# Editing a nanobody against a thioredoxin-like protein

The target is a thioredoxin-like fold domain-containing protein from Desulfarculaceae.

Target sequence: MKDVRQIKVNGHQVGIRGLDRVLEELAPAYAPEREEELAAQLMERLRHENYIPDSARQAYAQALRDQLRRAVGLEPLSASSGGLSIQVACGGCAGGDQLLQAVYDALSRLGLSGEVERVSDALEIAALGLRGTPALVVNGEVKAVGSIPSAGQIDDWLGRAAEVKPSKH

Starting nanobody, numbered sequentially along the chain: QVQLQESGGGLVEAGGSLRLSCLGSGLTSYIYLMGWFRQAPGKEREFVASIRIVTGKTNYADSVKGRFTISRDNAKNTVYLQMSSLKPEDTAVYYCAGVNSRREAVWGQGTQVTVSS

All structures and outcomes here are computed predictions, untested by experiment.

## Isoleucine in place of Gly35, tryptophan in place of Gly98

This candidate scores below the starting nanobody, our first incumbent. Both binder glycines only graze target Leu123. Ile35 reaches target Ala126, but Trp98 finds no steady partner, the pose shifts, and binder Tyr32 and Leu33 lose interactions with target Glu124. The added bulk probably disturbs how the nanobody sits.

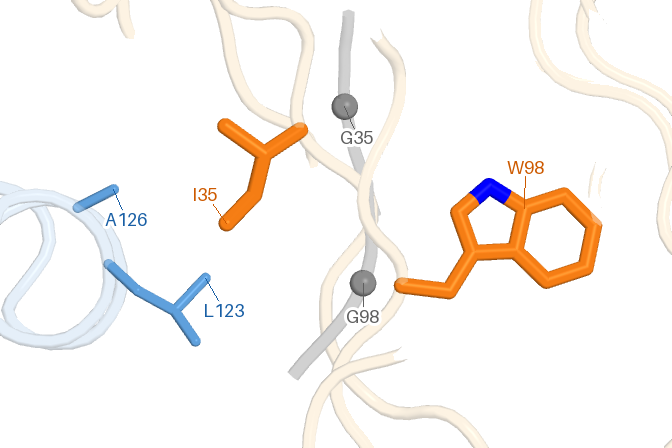
Isoleucine in place of Gly35 and tryptophan in place of Gly98 near target Leu123 and Ala126, with old side chains gray, new ones orange and target residues blue. Each close-up shows one of several predicted models, with close polar atoms joined by dashes; the discussion ignores those that don't recur across predictions.

## Tryptophan in place of Thr28, asparagine in place of Tyr30

These CDR1 edits are predicted to diminish binding sharply. Binder Thr28 is peripheral, whereas binder Tyr30 lies against a nonpolar patch of target Ala27, Pro28 and Val72. The edited nanobody cannot be placed reliably. A small amide seems a poor match for that patch, though the tryptophan may contribute.

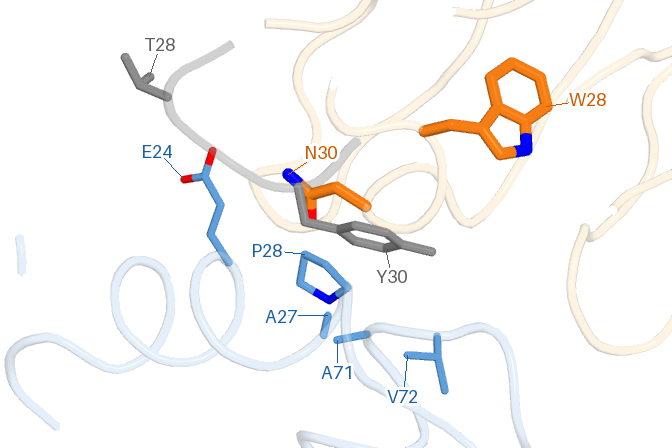
Tryptophan in place of Thr28 and asparagine in place of binder Tyr30, near target Glu24, Ala27, Pro28 and Val72.

## Methionine in place of Tyr32, aspartate in place of Gly98

The calculation strongly disfavors this pair and finds no dependable pose. In the incumbent, Tyr32 touches target Val72 and Gly73 and hydrogen-bonds to Glu124. Methionine lacks that hydroxyl, and aspartate may bring charge near target Leu123; either could be costly.

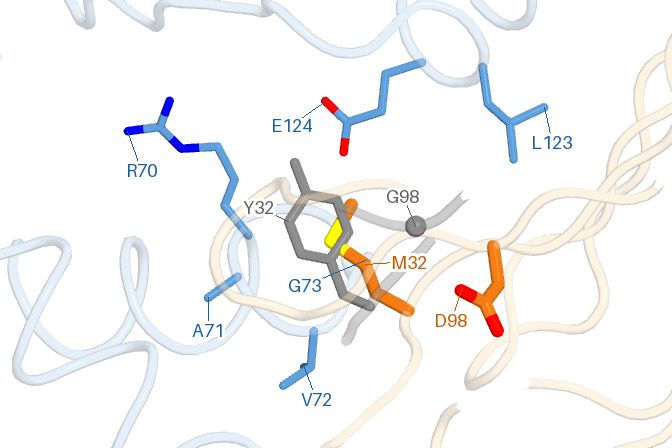
Methionine in place of Tyr32 and aspartate in place of Gly98, near target Val72, Gly73, Leu123 and Glu124.

## Methionine in place of Tyr30, tryptophan in place of Gly35

This candidate is expected to be a much weaker binder, and its placement is uncertain. It removes the ring from target Ala27, Pro28 and Val72 while again enlarging binder position 35, so the two effects cannot be separated.

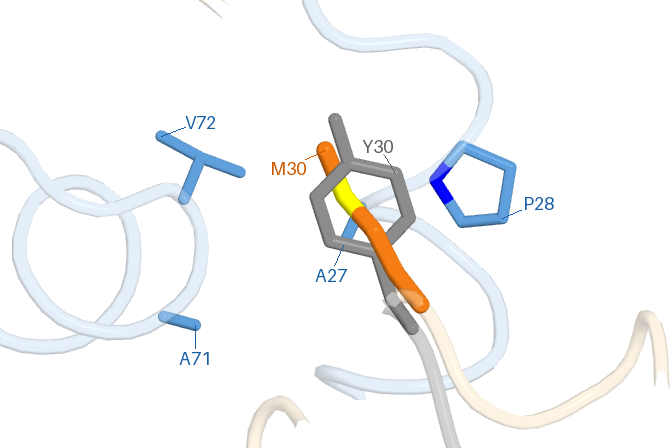
Methionine in place of binder Tyr30, laid onto the incumbent's pose beside target Ala27, Pro28 and Val72.

## Phenylalanine in place of Tyr30

This edit is predicted to boost binding greatly, and the candidate becomes the incumbent. The ring still covers target Ala27, Pro28 and Val72, while binder Arg103 loses its salt bridge to target Glu124. The contacts do not explain the gain, though shedding a hydroxyl may suit a nonpolar patch.

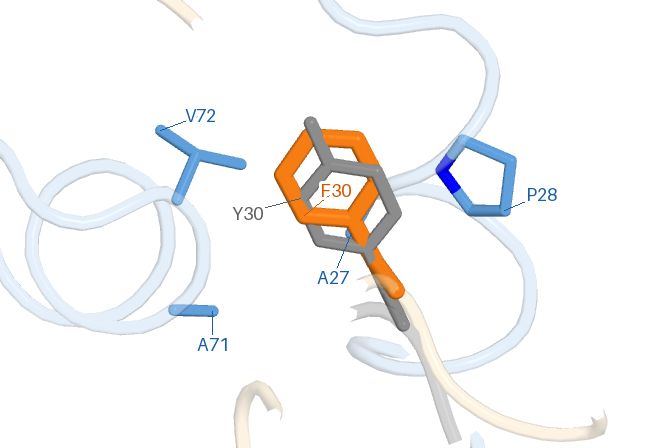
Phenylalanine in place of binder Tyr30, beside target Ala27, Pro28, Ala71 and Val72.

## Aspartate in place of Arg103

The charge reversal scores far below the incumbent. Binder Arg103 sits near the like charge of target Arg70, but it also hydrogen-bonds to that residue's backbone and pairs with target Glu117. Aspartate trades all this for a salt bridge to Arg70, and binder Arg52 loses its bridge to target Glu124. The arginine's interactions apparently outweigh the repulsion.

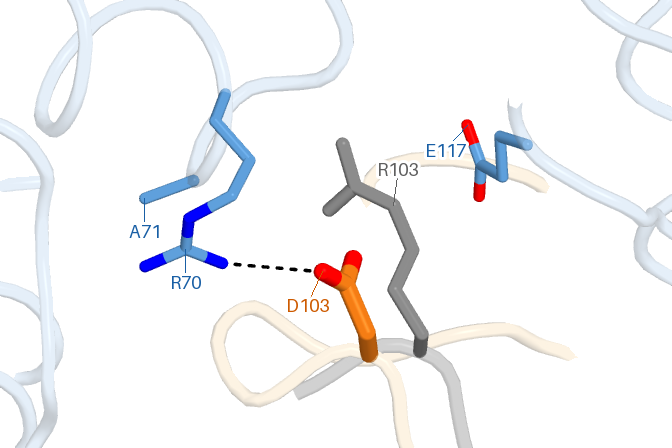
Aspartate in place of Arg103, near target Arg70, Ala71 and Glu117.

## Tyrosine in place of Phe30, phenylalanine in place of Arg102

This candidate is favored by the calculation, and both edits carry forward. Binder Tyr30 keeps the ring contacts and adds a backbone hydrogen bond to target Glu24. In CDR3, Phe102 gives up arginine's salt bridges to target Asp20 and Glu24, instead lying against both residues and Met1.

Phe102 is now the only difference from the start, so it accounts for the gain over that design. Covering this acidic surface may be worth more than pairing with its charges, since exposed salt bridges compete with water.

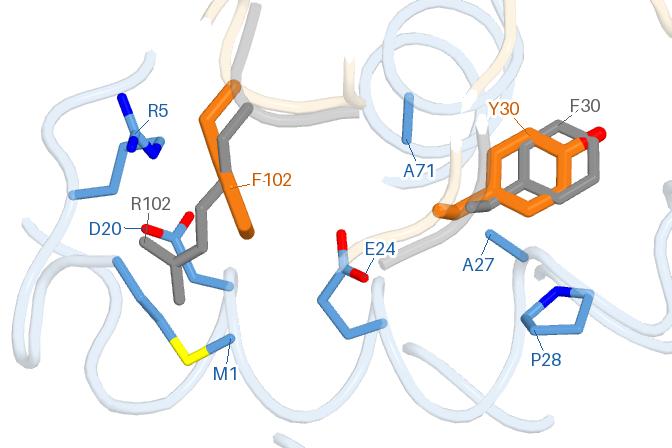
Tyrosine in place of Phe30 and phenylalanine in place of Arg102, near target Met1, Asp20, Glu24, Ala27 and Pro28.

## Histidine in place of Tyr30

Histidine is expected to make a far weaker binder, and no trustworthy pose emerges. As a lone edit, it shows how sensitive this position is. The smaller, more polar ring presumably cannot replace tyrosine against target Ala27, Pro28 and Val72.

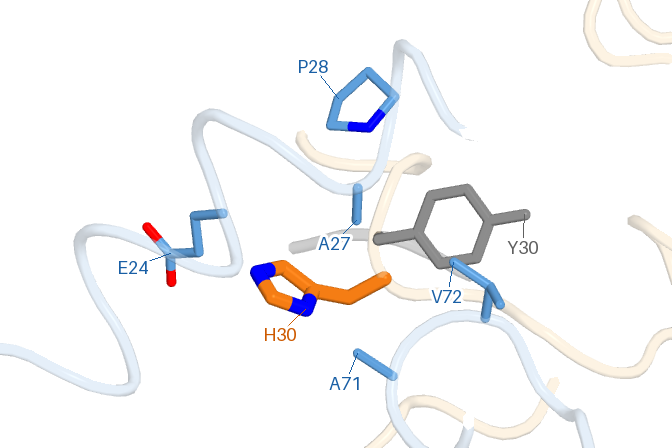
Histidine in place of binder Tyr30, near target Glu24, Ala27, Pro28 and Val72.

## Tryptophan in place of Leu33, asparagine in place of Phe102

Together these score well below the incumbent, a large setback. Binder Leu33 fits against target Leu123, Glu124 and Ala127; tryptophan exchanges Glu124 for Ala126, and binder Tyr32 loses its hydrogen bond to Glu124. Asn102 hydrogen-bonds to target Glu24 but no longer reaches Met1. The binder's Phe37 and Phe47 also lose contacts, which new ones elsewhere apparently fail to offset.

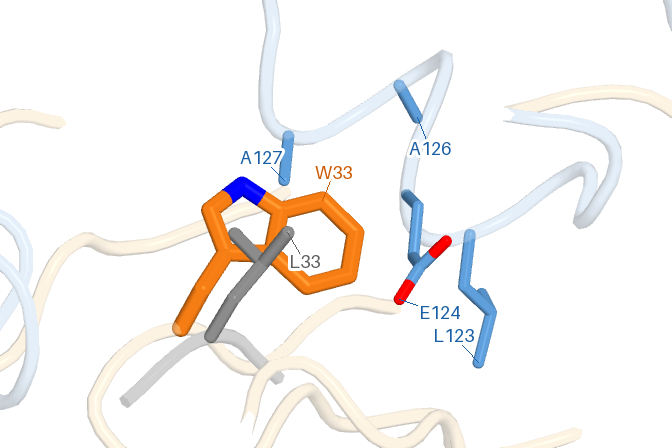
Tryptophan in place of Leu33, beside target Leu123, Glu124, Ala126 and Ala127.

## Tryptophan in place of Ser29, arginine in place of Thr55

This pair is heavily disfavored, leaving the docking uncertain. Binder Ser29 and Thr55 merely brush target Glu24 and Leu74, respectively, so lost contacts do not explain so large a drop.

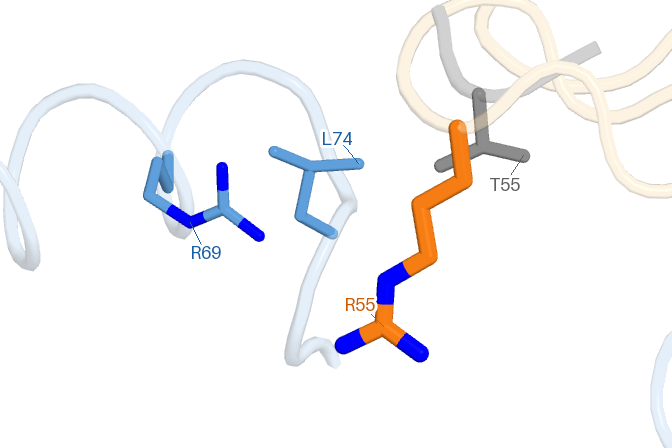
Arginine in place of Thr55, near target Arg69 and Leu74.

## Isoleucine in place of Tyr30, arginine in place of Asn59

These edits are predicted to diminish binding greatly. Of the tyrosine's target partners, Ile30 retains only Ala27, and binder Phe102 loses target Met1. Arg59 moves a hydrogen bond from the backbone of target Ala126 to that of Ala127 and extends along Leu128 and Gly129. The missing ring is a plausible cause, though arginine is not cleared.

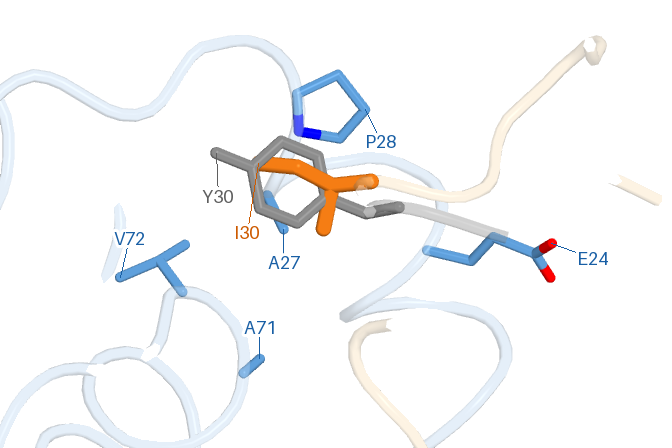
Isoleucine in place of binder Tyr30, near target Ala27, Pro28 and Val72.

## Proline in place of Gly35, arginine in place of Ser101

This candidate scores far below the incumbent. Pro35 meets target Leu123 and Ala127, while Arg101 swaps serine's hydrogen bond to the target's Ala71 backbone for a salt bridge to Glu124. The pose shifts, and binder Leu33 loses target Leu123 and Glu124. The new contacts seem to come at the expense of the existing fit.

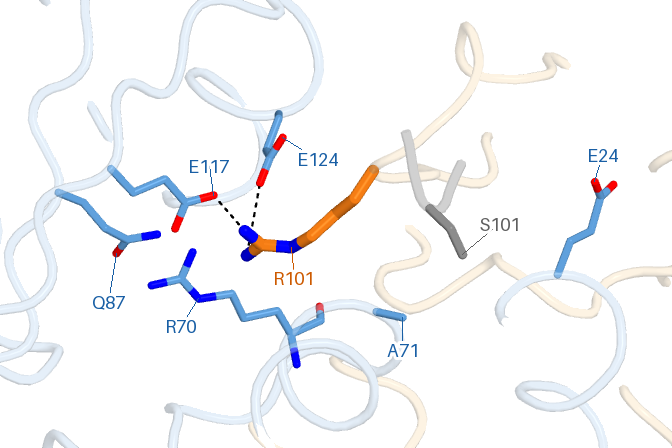
Arginine in place of Ser101, near target Arg70, Ala71 and Glu124.

## Valine in place of Asn59, methionine in place of Ser101

This candidate is expected to be a stronger binder and becomes the incumbent. Both edits trade hydrogen bonds to the target backbone for packing: Val59 rests on target Ala127, and Met101 spans target Leu23, Glu24 and Ala71. Binder Tyr32 gains packing against target Glu124, while binder Tyr30 loses its backbone hydrogen bond. Better nonpolar coverage may explain the gain, but neither edit is tested alone.

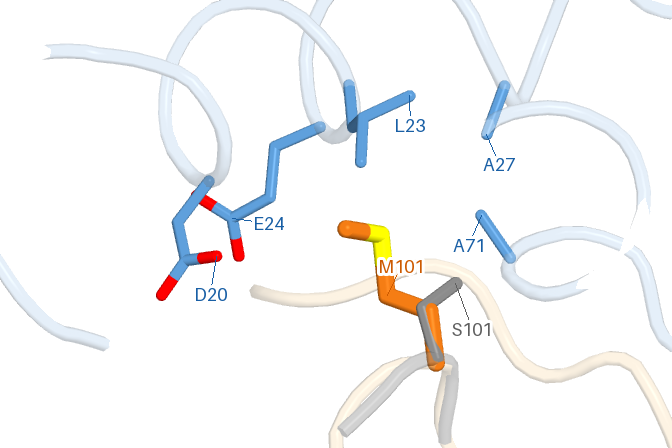
Methionine in place of Ser101, near target Leu23, Glu24 and Ala71.

## Serine in place of Ala105

This edit scores about level with the incumbent and is not kept. Binder Ala105 hardly reaches target Asp121, whereas serine hydrogen-bonds to it. That bond may only repay the cost of displacing water.

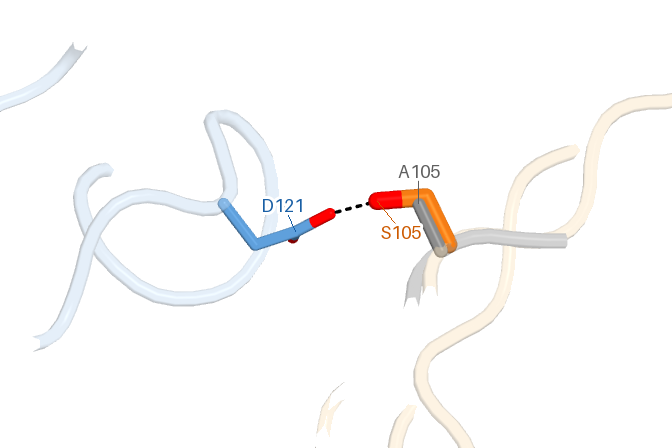
Serine in place of Ala105, beside target Asp121.

## Valine in place of Leu33, leucine in place of Ser50

The calculation disfavors this pair. The shorter Val33 keeps only target Leu123, while Leu50 covers target Leu123, Ala126 and Ala127, where serine made little contact. Target Glu124 gains binder Val99 and Arg103 as partners but loses Tyr32 packing and the Arg52 salt bridge, seemingly a poor exchange.

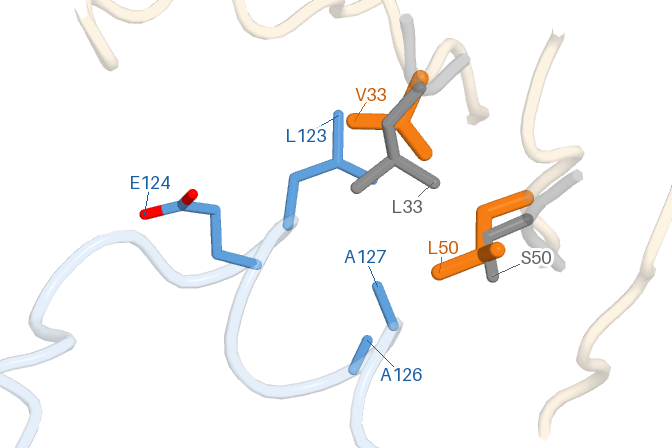
Valine in place of Leu33 and leucine in place of Ser50, beside target Leu123, Glu124, Ala126 and Ala127.

## The final design and what the target wants

The best design scores far above the start and carries valine in place of Asn59, methionine in place of Ser101 and phenylalanine in place of Arg102.

Final sequence: QVQLQESGGGLVEAGGSLRLSCLGSGLTSYIYLMGWFRQAPGKEREFVASIRIVTGKTVYADSVKGRFTISRDNAKNTVYLQMSSLKPEDTAVYYCAGVNMFREAVWGQGTQVTVSS

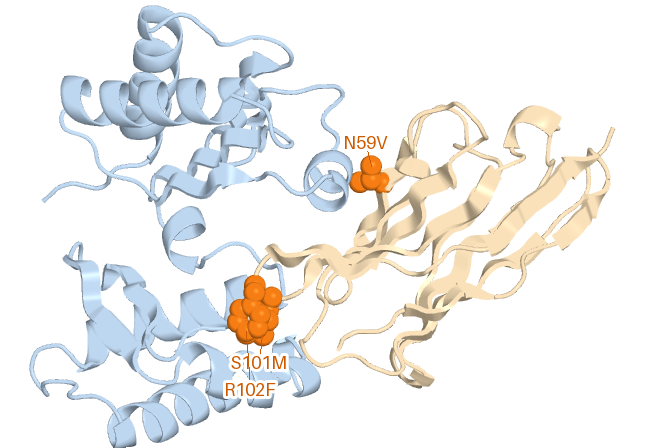
The final complex, with the target pale blue, the binder pale orange and side chains that differ from the start as orange spheres.

The predictions favor a six-membered aromatic ring at binder position 30, over target Ala27, Pro28 and Val72. Phenylalanine outscores tyrosine in the starting background but is untested alongside Phe102. They also favor phenylalanine at 102, across target Met1, Asp20 and Glu24, and the nonpolar pair Val59 and Met101.

Along the target helix from Ala122 to Ala127, the favored designs keep binder Leu33, Phe37 and Phe47 for packing, with Tyr32 and Arg52 as polar partners for target Glu124. At binder position 103, arginine is preferred to aspartate despite nearby target Arg70.

The calculations argue against polar or aliphatic substitutes for the ring at 30 and, from paired edits only, against replacing binder Gly35 or Gly98, resizing Leu33, or adding bulk at 28, 29 and 55. A new hydrogen bond or salt bridge is not enough by itself; the predictions favor edits that preserve the existing packing.